Editing a nanobody against the archaeal DNA-binding protein MJ0691

The starting design is a 114-residue nanobody modelled against MJ0691, possibly a single domain of the protein. All structures and binding effects here are computed rather than measured.

Target: MDVEEIKRKKLLELQKKLAEQQQQEEALLEAEMQKRALLRKILTPEARERLERIRLARPEFAEAVEVQLIQLAQLGRLPIPLSDEDFKALLERISALTKRKREIKIVRK

Starting nanobody: QVQLQESGGGLVQAGGSLRLSCAASGSSTEDMWAGWYRQAPGKQREFVAISTGDLRLYAGSVKGRFTISRDNAKNTVYLQMNSLEPEDTAVYYCNVFDDVNDYWGQGTQVTVSA

Predicted starting complex, target first:
Amino acid sequence: MDVEEIKRKKLLELQKKLAEQQQQEEALLEAEMQKRALLRKILTPEARERLERIRLARPEFAEAVEVQLIQLAQLGRLPIPLSDEDFKALLERISALTKRKREIKIVRK
Amino acid sequence: QVQLQESGGGLVQAGGSLRLSCAASGSSTEDMWAGWYRQAPGKQREFVAISTGDLRLYAGSVKGRFTISRDNAKNTVYLQMNSLEPEDTAVYYCNVFDDVNDYWGQGTQVTVSA
Repeated sequence: MDVEEIKRKKLLELQKKLAEQQQQEEALLEAEMQKRALLRKILTPEARERLERIRLARPEFAEAVEVQLIQLAQLGRLPIPLSDEDFKALLERISALTKRKREIKIVRK
Repeated sequence: QVQLQESGGGLVQAGGSLRLSCAASGSSTEDMWAGWYRQAPGKQREFVAISTGDLRLYAGSVKGRFTISRDNAKNTVYLQMNSLEPEDTAVYYCNVFDDVNDYWGQGTQVTVSA
């Protein structure tokens, strides 16, 4: 195998990796757009603004909240659209449950 | 394992009140979400109310008229229904759930006459 054939093979591998990376980025963008469309149906504009502030400050908590909201909504277990007042109350409850689970885990150790 | 039994349904005139009960047997439901749902003939089951801890959320159509509550000592969930309307006529279902479990009652009929 000569030097030019090795160079050609490496170029093809790079092109394939770039194409795969671009495909992954497009899939992530589409998933984010679908999530935003669902949240627009679930939350009032004011509640969505609150979620955006949380996303900036605590992105992992915001993602956990988004998953919970979508699950509850798809099961028909929320008033839709969820007002900012009701969303704030739900956030406080979700935060309390997460803190309680961490405390239980520490005690068992 | 949890079994749910609803009671308190019946026939009532418009403007009247009923209190539904949902007694749970087996394990405690204190740490679970509890809710009430209803289904009128030929319609899809719809959300009425949900509770976890101090949180209470209601469908817009019942807000201000219905109150969900819990008595953890009796392992029982309640729905106080005031100012009943003919449109509230349905089978009412109790539900409790958490990350792993999802339990439903058999339902109780509520009929509101004009």

Numbering is sequential along each chain, not by an antibody scheme. The binder's Tyr37, Phe47, Ile50, Phe97 and Asp102 surround Arg77 in a target loop. Its Trp33 lies against Leu72 and Leu90 on the target's helices, with Thr52, Leu55 and Leu57 of CDR2 alongside. Binder Asp31, Lys63 and Asp99 form salt bridges with target Arg100, Asp86 and Lys101, respectively. Each variant is compared with the parent sequence, the best design so far.

Problem: Is Asn95Glu in the binder's CDR3 predicted to be affinity-enhancing, affinity-reducing or affinity-neutral?

Solution: Affinity-enhancing, by prediction. Asn95 only grazes target Arg77, whereas the longer, negatively charged glutamate forms a salt bridge with it. This apparently outweighs losing binder Asp31's bridge to target Arg100 and Thr52's backbone hydrogen bond to target Arg93. The variant becomes the parent sequence.

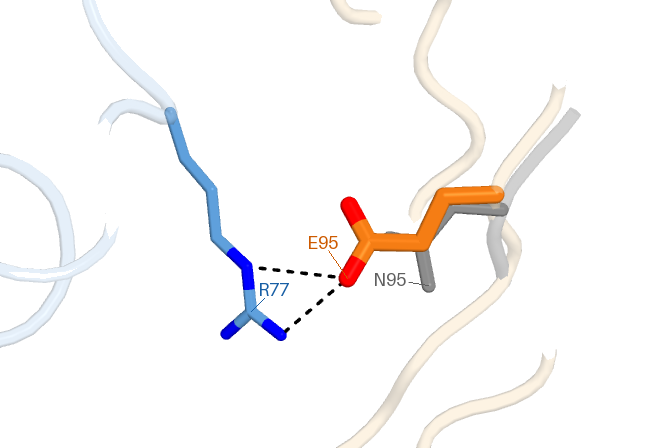
Asn95Glu beside target Arg77, with the old side chain gray, the new one orange and the target blue. Each close-up shows one of several predicted models, with close polar atoms joined by dashes; only those that persist from model to model count as bonds in the text.

Problem: If Asp102Glu goes into CDR3, is the modelled complex more or less stable?

Solution: Much less stable in the model. Asp102 forms a salt bridge with target Arg77, but the variant has no reliable pose. Glutamate keeps the charge and adds just one methylene, so the contacts offer no clear explanation. Asp102 stays.

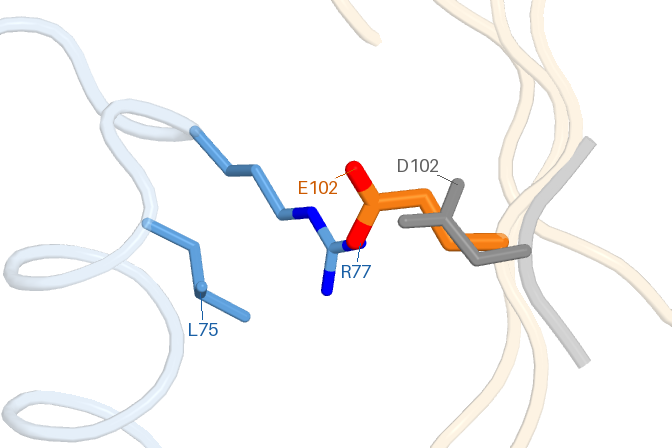
Asp102Glu laid onto the parent's pose, near target Leu75 and Arg77.

Problem: Gain, loss or no change from Asp31Gly in CDR1 with Leu55Ile in CDR2?

Solution: A large predicted loss. Asp31 has no steady contact, and glycine merely brushes target Arg93. Leu55 rests against target Ala89, Leu90 and Arg93, while isoleucine keeps only Ala89. Branching nearer the backbone may fit this helix poorly, though glycine's flexibility could also contribute. Neither edit is kept.

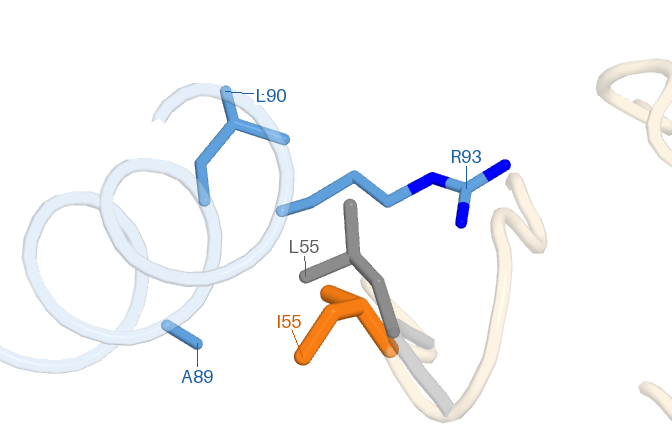
Leu55Ile with target Ala89, Leu90 and Arg93.

Problem: What is the net effect on binding of Leu57Tyr in CDR2 with Asp99Phe in CDR3?

Solution: A large net loss is predicted, with no dependable placement. Leu57 sits against target Pro79 and Asp86, where tyrosine may be too bulky. Asp99 has no steady contact in this parent, but phenylalanine changes the loop's charge and could share the blame. Both edits are dropped.

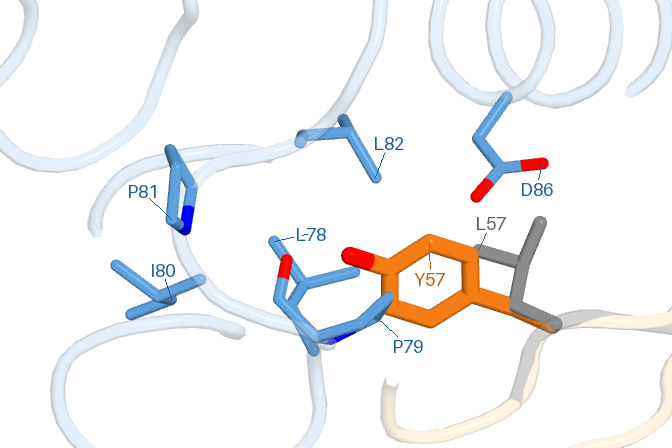
Leu57Tyr laid onto the parent's pose, near target Pro79, Leu82 and Asp86.

Problem: If I introduce Asp31Glu in CDR1 and Phe97Tyr in CDR3, does predicted binding go down?

Solution: Yes, it drops sharply, and the pose becomes uncertain. Asp31 has no steady partner to lose, but Phe97 presses against target Leu72 and Arg77. An added hydroxyl may suit that largely nonpolar contact poorly, although the edits are not separated. The parent sequence stands.

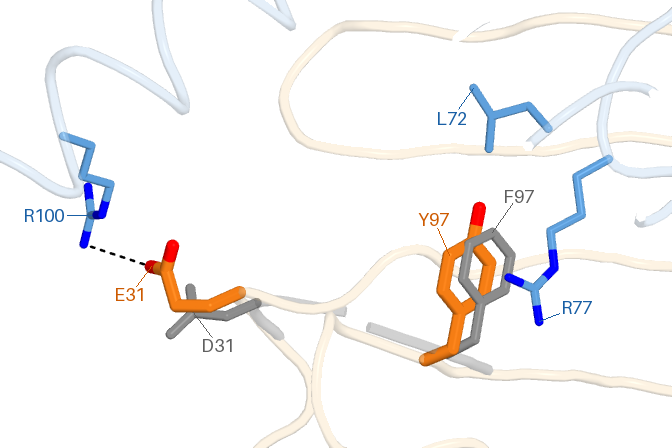
Phe97Tyr and Asp31Glu with target Leu72, Arg77 and Arg100.

Problem: Where does the Phe97Leu variant land relative to the parent sequence?

Solution: Far below it in predicted binding, without a trustworthy pose. Leucine is still hydrophobic, but lacks the flat ring that meets target Leu72 and Arg77. Since this edit comes alone, it suggests that the ring's size and shape matter. Phe97 stays.

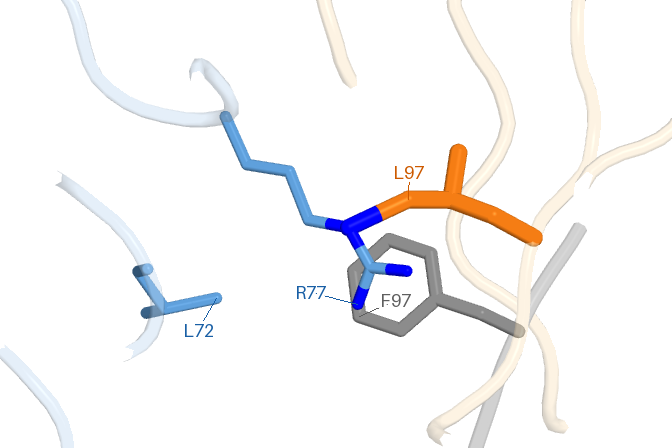
Phe97Leu with target Leu72 and Arg77.

Problem: How would you categorise Asp31Ile in CDR1 combined with Ile50Leu, Thr52His and Leu57Ile in CDR2?

Solution: Predicted to be affinity-enhancing. Where Thr52 only leans on target Arg93, histidine also hydrogen-bonds to it and reaches Leu97. Ile57 keeps target Pro79 and Asp86 and adds hydrophobic Leu82. Leu50 trades packing against target Arg77 for light contact with Arg77 and Leu78, and position 31 still has no steady partner. Broader coverage plausibly helps, but no single edit can take the credit. All are carried forward.

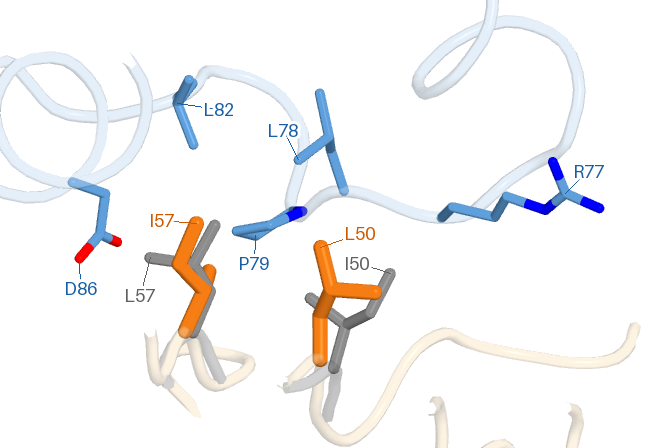
Leu57Ile and Ile50Leu with target Arg77, Leu78, Pro79, Leu82 and Asp86.

Problem: With Leu55His and Tyr58Asn in CDR2, would the complex be more or less stable?

Solution: Much less stable, as modelled, and no convincing pose emerges. Polar histidine may be a poor substitute for Leu55 against target Ala89, Leu90 and Arg93. Tyr58 only skims target Pro79 and Asp86, but its replacement could matter too. Neither edit is kept.

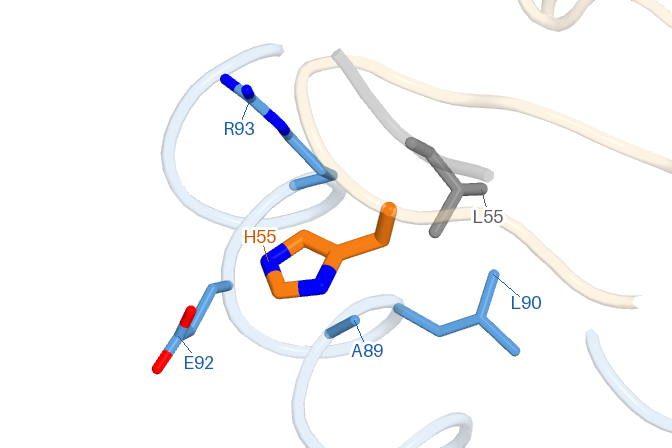
Leu55His with target Ala89, Leu90, Glu92 and Arg93.

Problem: Gain, loss or no change from Asp102Glu on the present parent sequence?

Solution: A predicted loss. The binder adopts a different pose, in which Glu102 forms salt bridges with target Arg40 and Lys41, replacing Asp102's bridge to Arg77. Finding positive partners elsewhere apparently does not make up for the original arrangement. Asp102 stays.

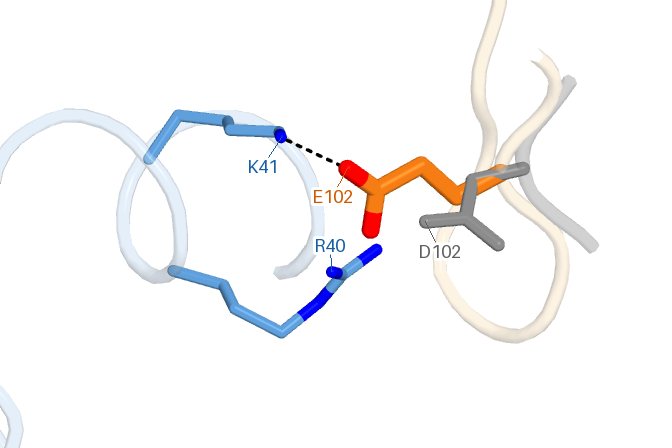
Asp102Glu with target Arg40 and Lys41, the old binder laid onto the new pose.

Problem: What is the net effect of Leu50Gln, His52Ser and Asp54Ser in CDR2 with Phe97Tyr?

Solution: A large net loss in predicted binding, with the placement unresolved. Serine is probably too short to reproduce His52's contacts with target Arg93 and Leu97. The variant also alters Phe97's ring against target Leu72 and Arg77, and the light contacts of Leu50 with the target loop and Asp54 with Arg93. The cause cannot be singled out, and all are discarded.

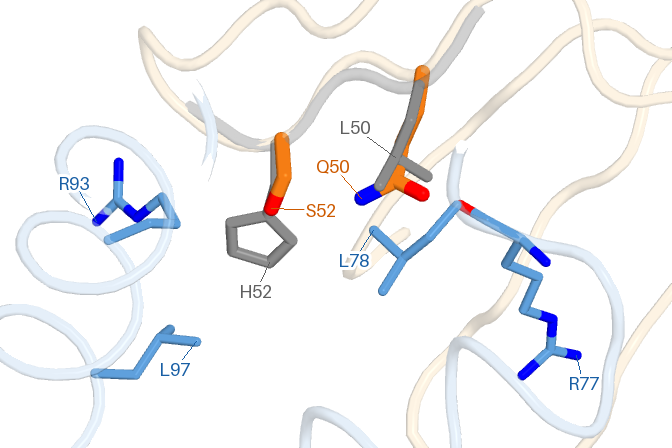
His52Ser and Leu50Gln laid onto the parent's pose, near target Arg77, Leu78, Arg93 and Leu97.

Problem: If I introduce His52Leu and Phe97Trp, does binding go down?

Solution: Yes, it is predicted to fall steeply, and the model settles on no pose. Leucine's side chain cannot make His52's hydrogen bond to target Arg93, and tryptophan may overfill Phe97's place against target Leu72 and Arg77. Either could be responsible, and neither is kept.

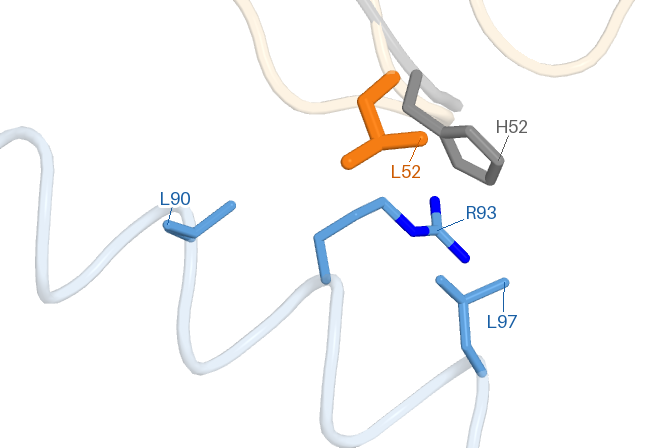
His52Leu laid onto the parent's pose, near target Leu90, Arg93 and Leu97.

Problem: Where does a variant restoring the starting residues through Leu50Ile and Glu95Asn land?

Solution: Below the parent sequence in predicted binding. Ile50 regains closer packing against target Arg77, but Asn95 offers that arginine a neutral hydrogen bond in place of a salt bridge. Together with the earlier Asn95Glu result, this points to the charge as valuable. Leu50 and Glu95 stay.

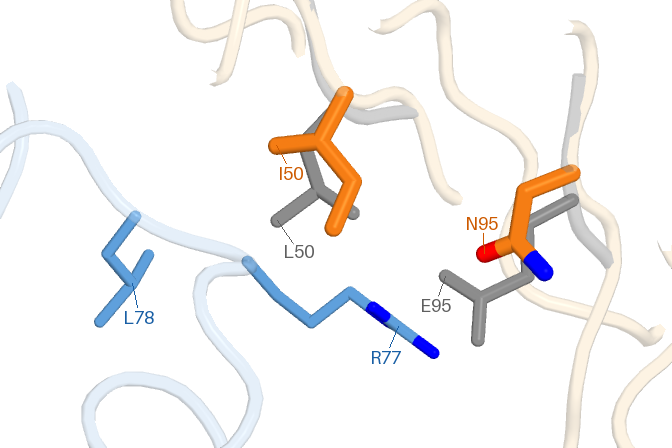
Leu50Ile and Glu95Asn with target Arg77 and Leu78.

Problem: Is Trp33Leu in CDR1 with Leu50Gln affinity-enhancing, affinity-reducing or affinity-neutral?

Solution: Strongly affinity-reducing, by prediction, with no credible docking. Trp33's broad ring spans target Leu72 and Leu90, a hydrophobic patch that leucine probably cannot cover. Glutamine also brings polarity to where Leu50 grazes target Arg77 and Leu78, so the blame may be shared. Both edits are dropped.

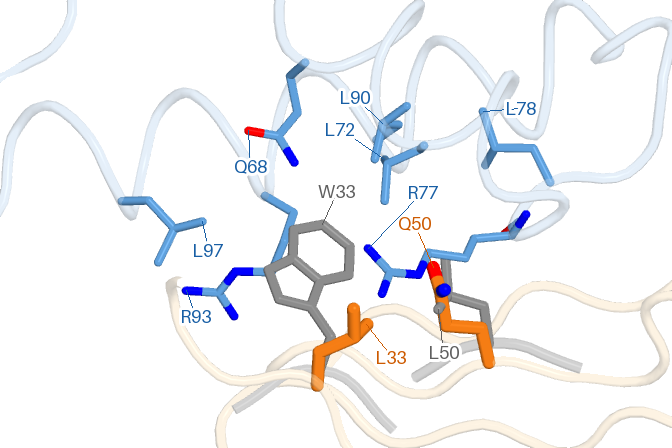
Trp33Leu and Leu50Gln laid onto the parent's pose, near target Leu72, Arg77, Leu78 and Leu90.

Problem: If Asp54Glu and Asp102Tyr go into the binder, is the complex more or less stable?

Solution: Far less stable in the prediction, and its geometry is uncertain. Asp54 only brushes target Arg93, and glutamate preserves its charge. Tyrosine cannot make Asp102's salt bridge to target Arg77, which makes it the likelier, though unproven, cause. The parent sequence stands.

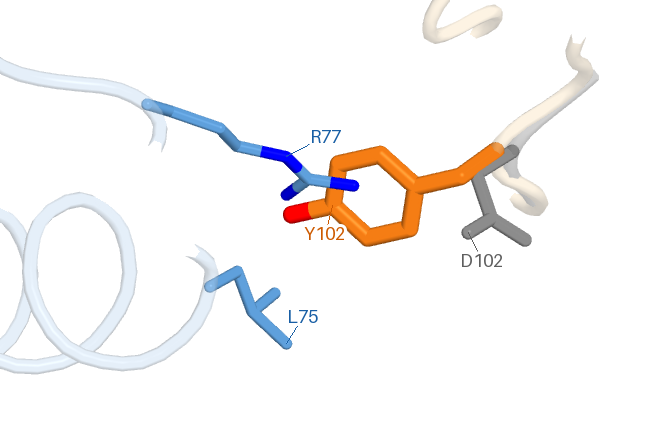
Asp102Tyr laid onto the parent's pose, near target Leu75 and Arg77.

Problem: Gain, loss or no change from Tyr58Phe with Phe97Pro?

Solution: A large computed loss, with no reliable pose. Tyr58, at the edge of target Pro79 and Asp86, loses only a hydroxyl. Proline removes the aromatic ring facing target Leu72 and Arg77 and constrains the CDR3 backbone, probably the greater disturbance. Neither edit is kept.

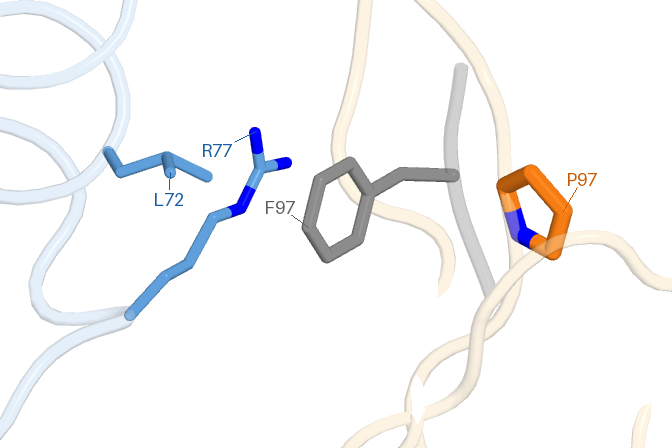
Phe97Pro laid onto the parent's pose, near target Leu72 and Arg77.

Problem: What is the net effect of His52Trp, Tyr58Ala and Ala59Phe in CDR2 with Glu95Asp?

Solution: A large net loss is expected, and the binder cannot be placed with confidence. Tryptophan may crowd His52's site at target Arg93 and Leu97, while aspartate may fall short of Glu95's partner, target Arg77. The other edits redistribute bulk where the binder lightly meets target Pro79. Their effects cannot be separated, and none is kept.

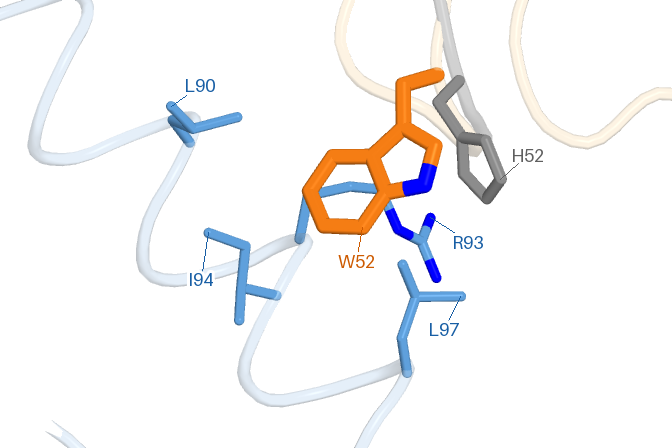
His52Trp laid onto the parent's pose, near target Leu90, Arg93, Ile94 and Leu97.

Problem: If I introduce Thr29Ile in CDR1 with Asp102Glu, does predicted binding go down?

Solution: No, it goes up. Glu102 keeps the salt bridge to target Arg77, and position 29 has no steady contact before or after. Asp102Glu alone fares worse on this same parent, so Ile29 makes the difference in this pairing, though the contacts do not show how. Both edits are carried forward.

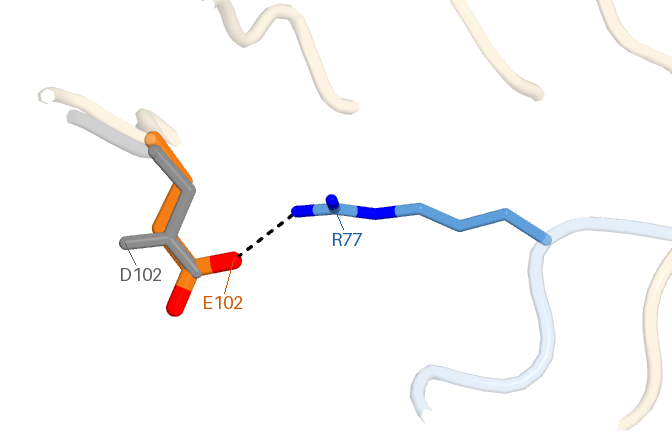
Asp102Glu with target Arg77.

Problem: Where does the variant with Gly53Ser and Ile57Arg in CDR2 land?

Solution: Far below the parent sequence in predicted binding, with no settled pose. Arginine might pair with target Asp86, but it replaces Ile57's compact hydrophobic contact with Pro79 and Leu82. Serine may also restrict the backbone where Gly53 grazes target Arg93. Both edits are dropped.

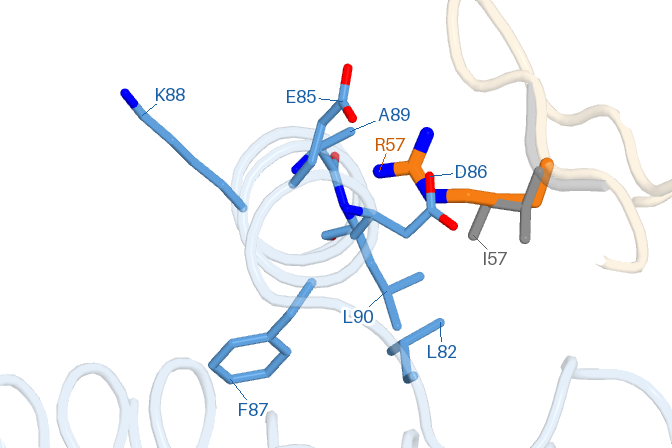
Ile57Arg laid onto the parent's pose, near target Leu82, Glu85 and Asp86.

The best design overall carries Thr29Ile, Asp31Ile, Ile50Leu, Thr52His, Leu57Ile, Asn95Glu and Asp102Glu. Its predicted binding is far better than the start's, and its interface is modelled with confidence.

Final nanobody: QVQLQESGGGLVQAGGSLRLSCAASGSSIEIMWAGWYRQAPGKQREFVALSHGDLRIYAGSVKGRFTISRDNAKNTVYLQMNSLEPEDTAVYYCEVFDDVNEYWGQGTQVTVSA

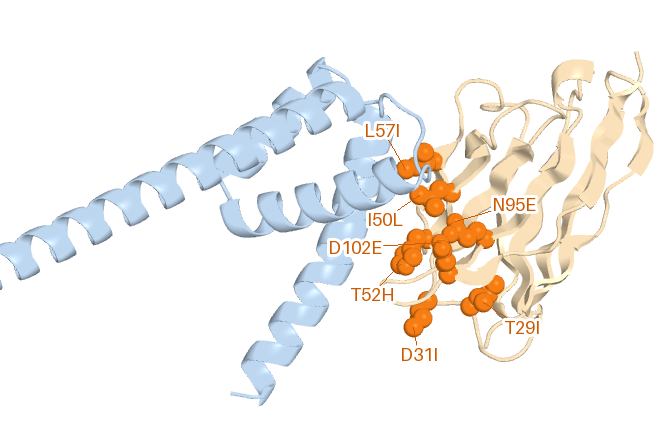
The final complex, with the target pale blue, the binder pale orange and side chains that differ from the start as orange spheres.

The predictions favor a binder that surrounds target Arg77 with aromatic rings and negative charge: Tyr37, Phe47 and Phe97, with Glu95 and an acid at 102. Whether aspartate or glutamate suits 102 depends on the rest of the sequence. They also favor Trp33 across target Leu72 and Leu90, Leu55 against the helix at Ala89, and a compact aliphatic residue at 57 by Pro79 and Leu82. His52 covers target Arg93 and Leu97, while binder Lys63 and Asp99 pair with target Asp86 and Lys101.

The predictions weigh most clearly against replacing Phe97, since every variant that does so fares far worse. Removing the charge at 95 or 102, shrinking Trp33, replacing His52 or Leu55, and putting a large polar side chain at 57 also look unfavorable, though that evidence comes mostly from combined edits.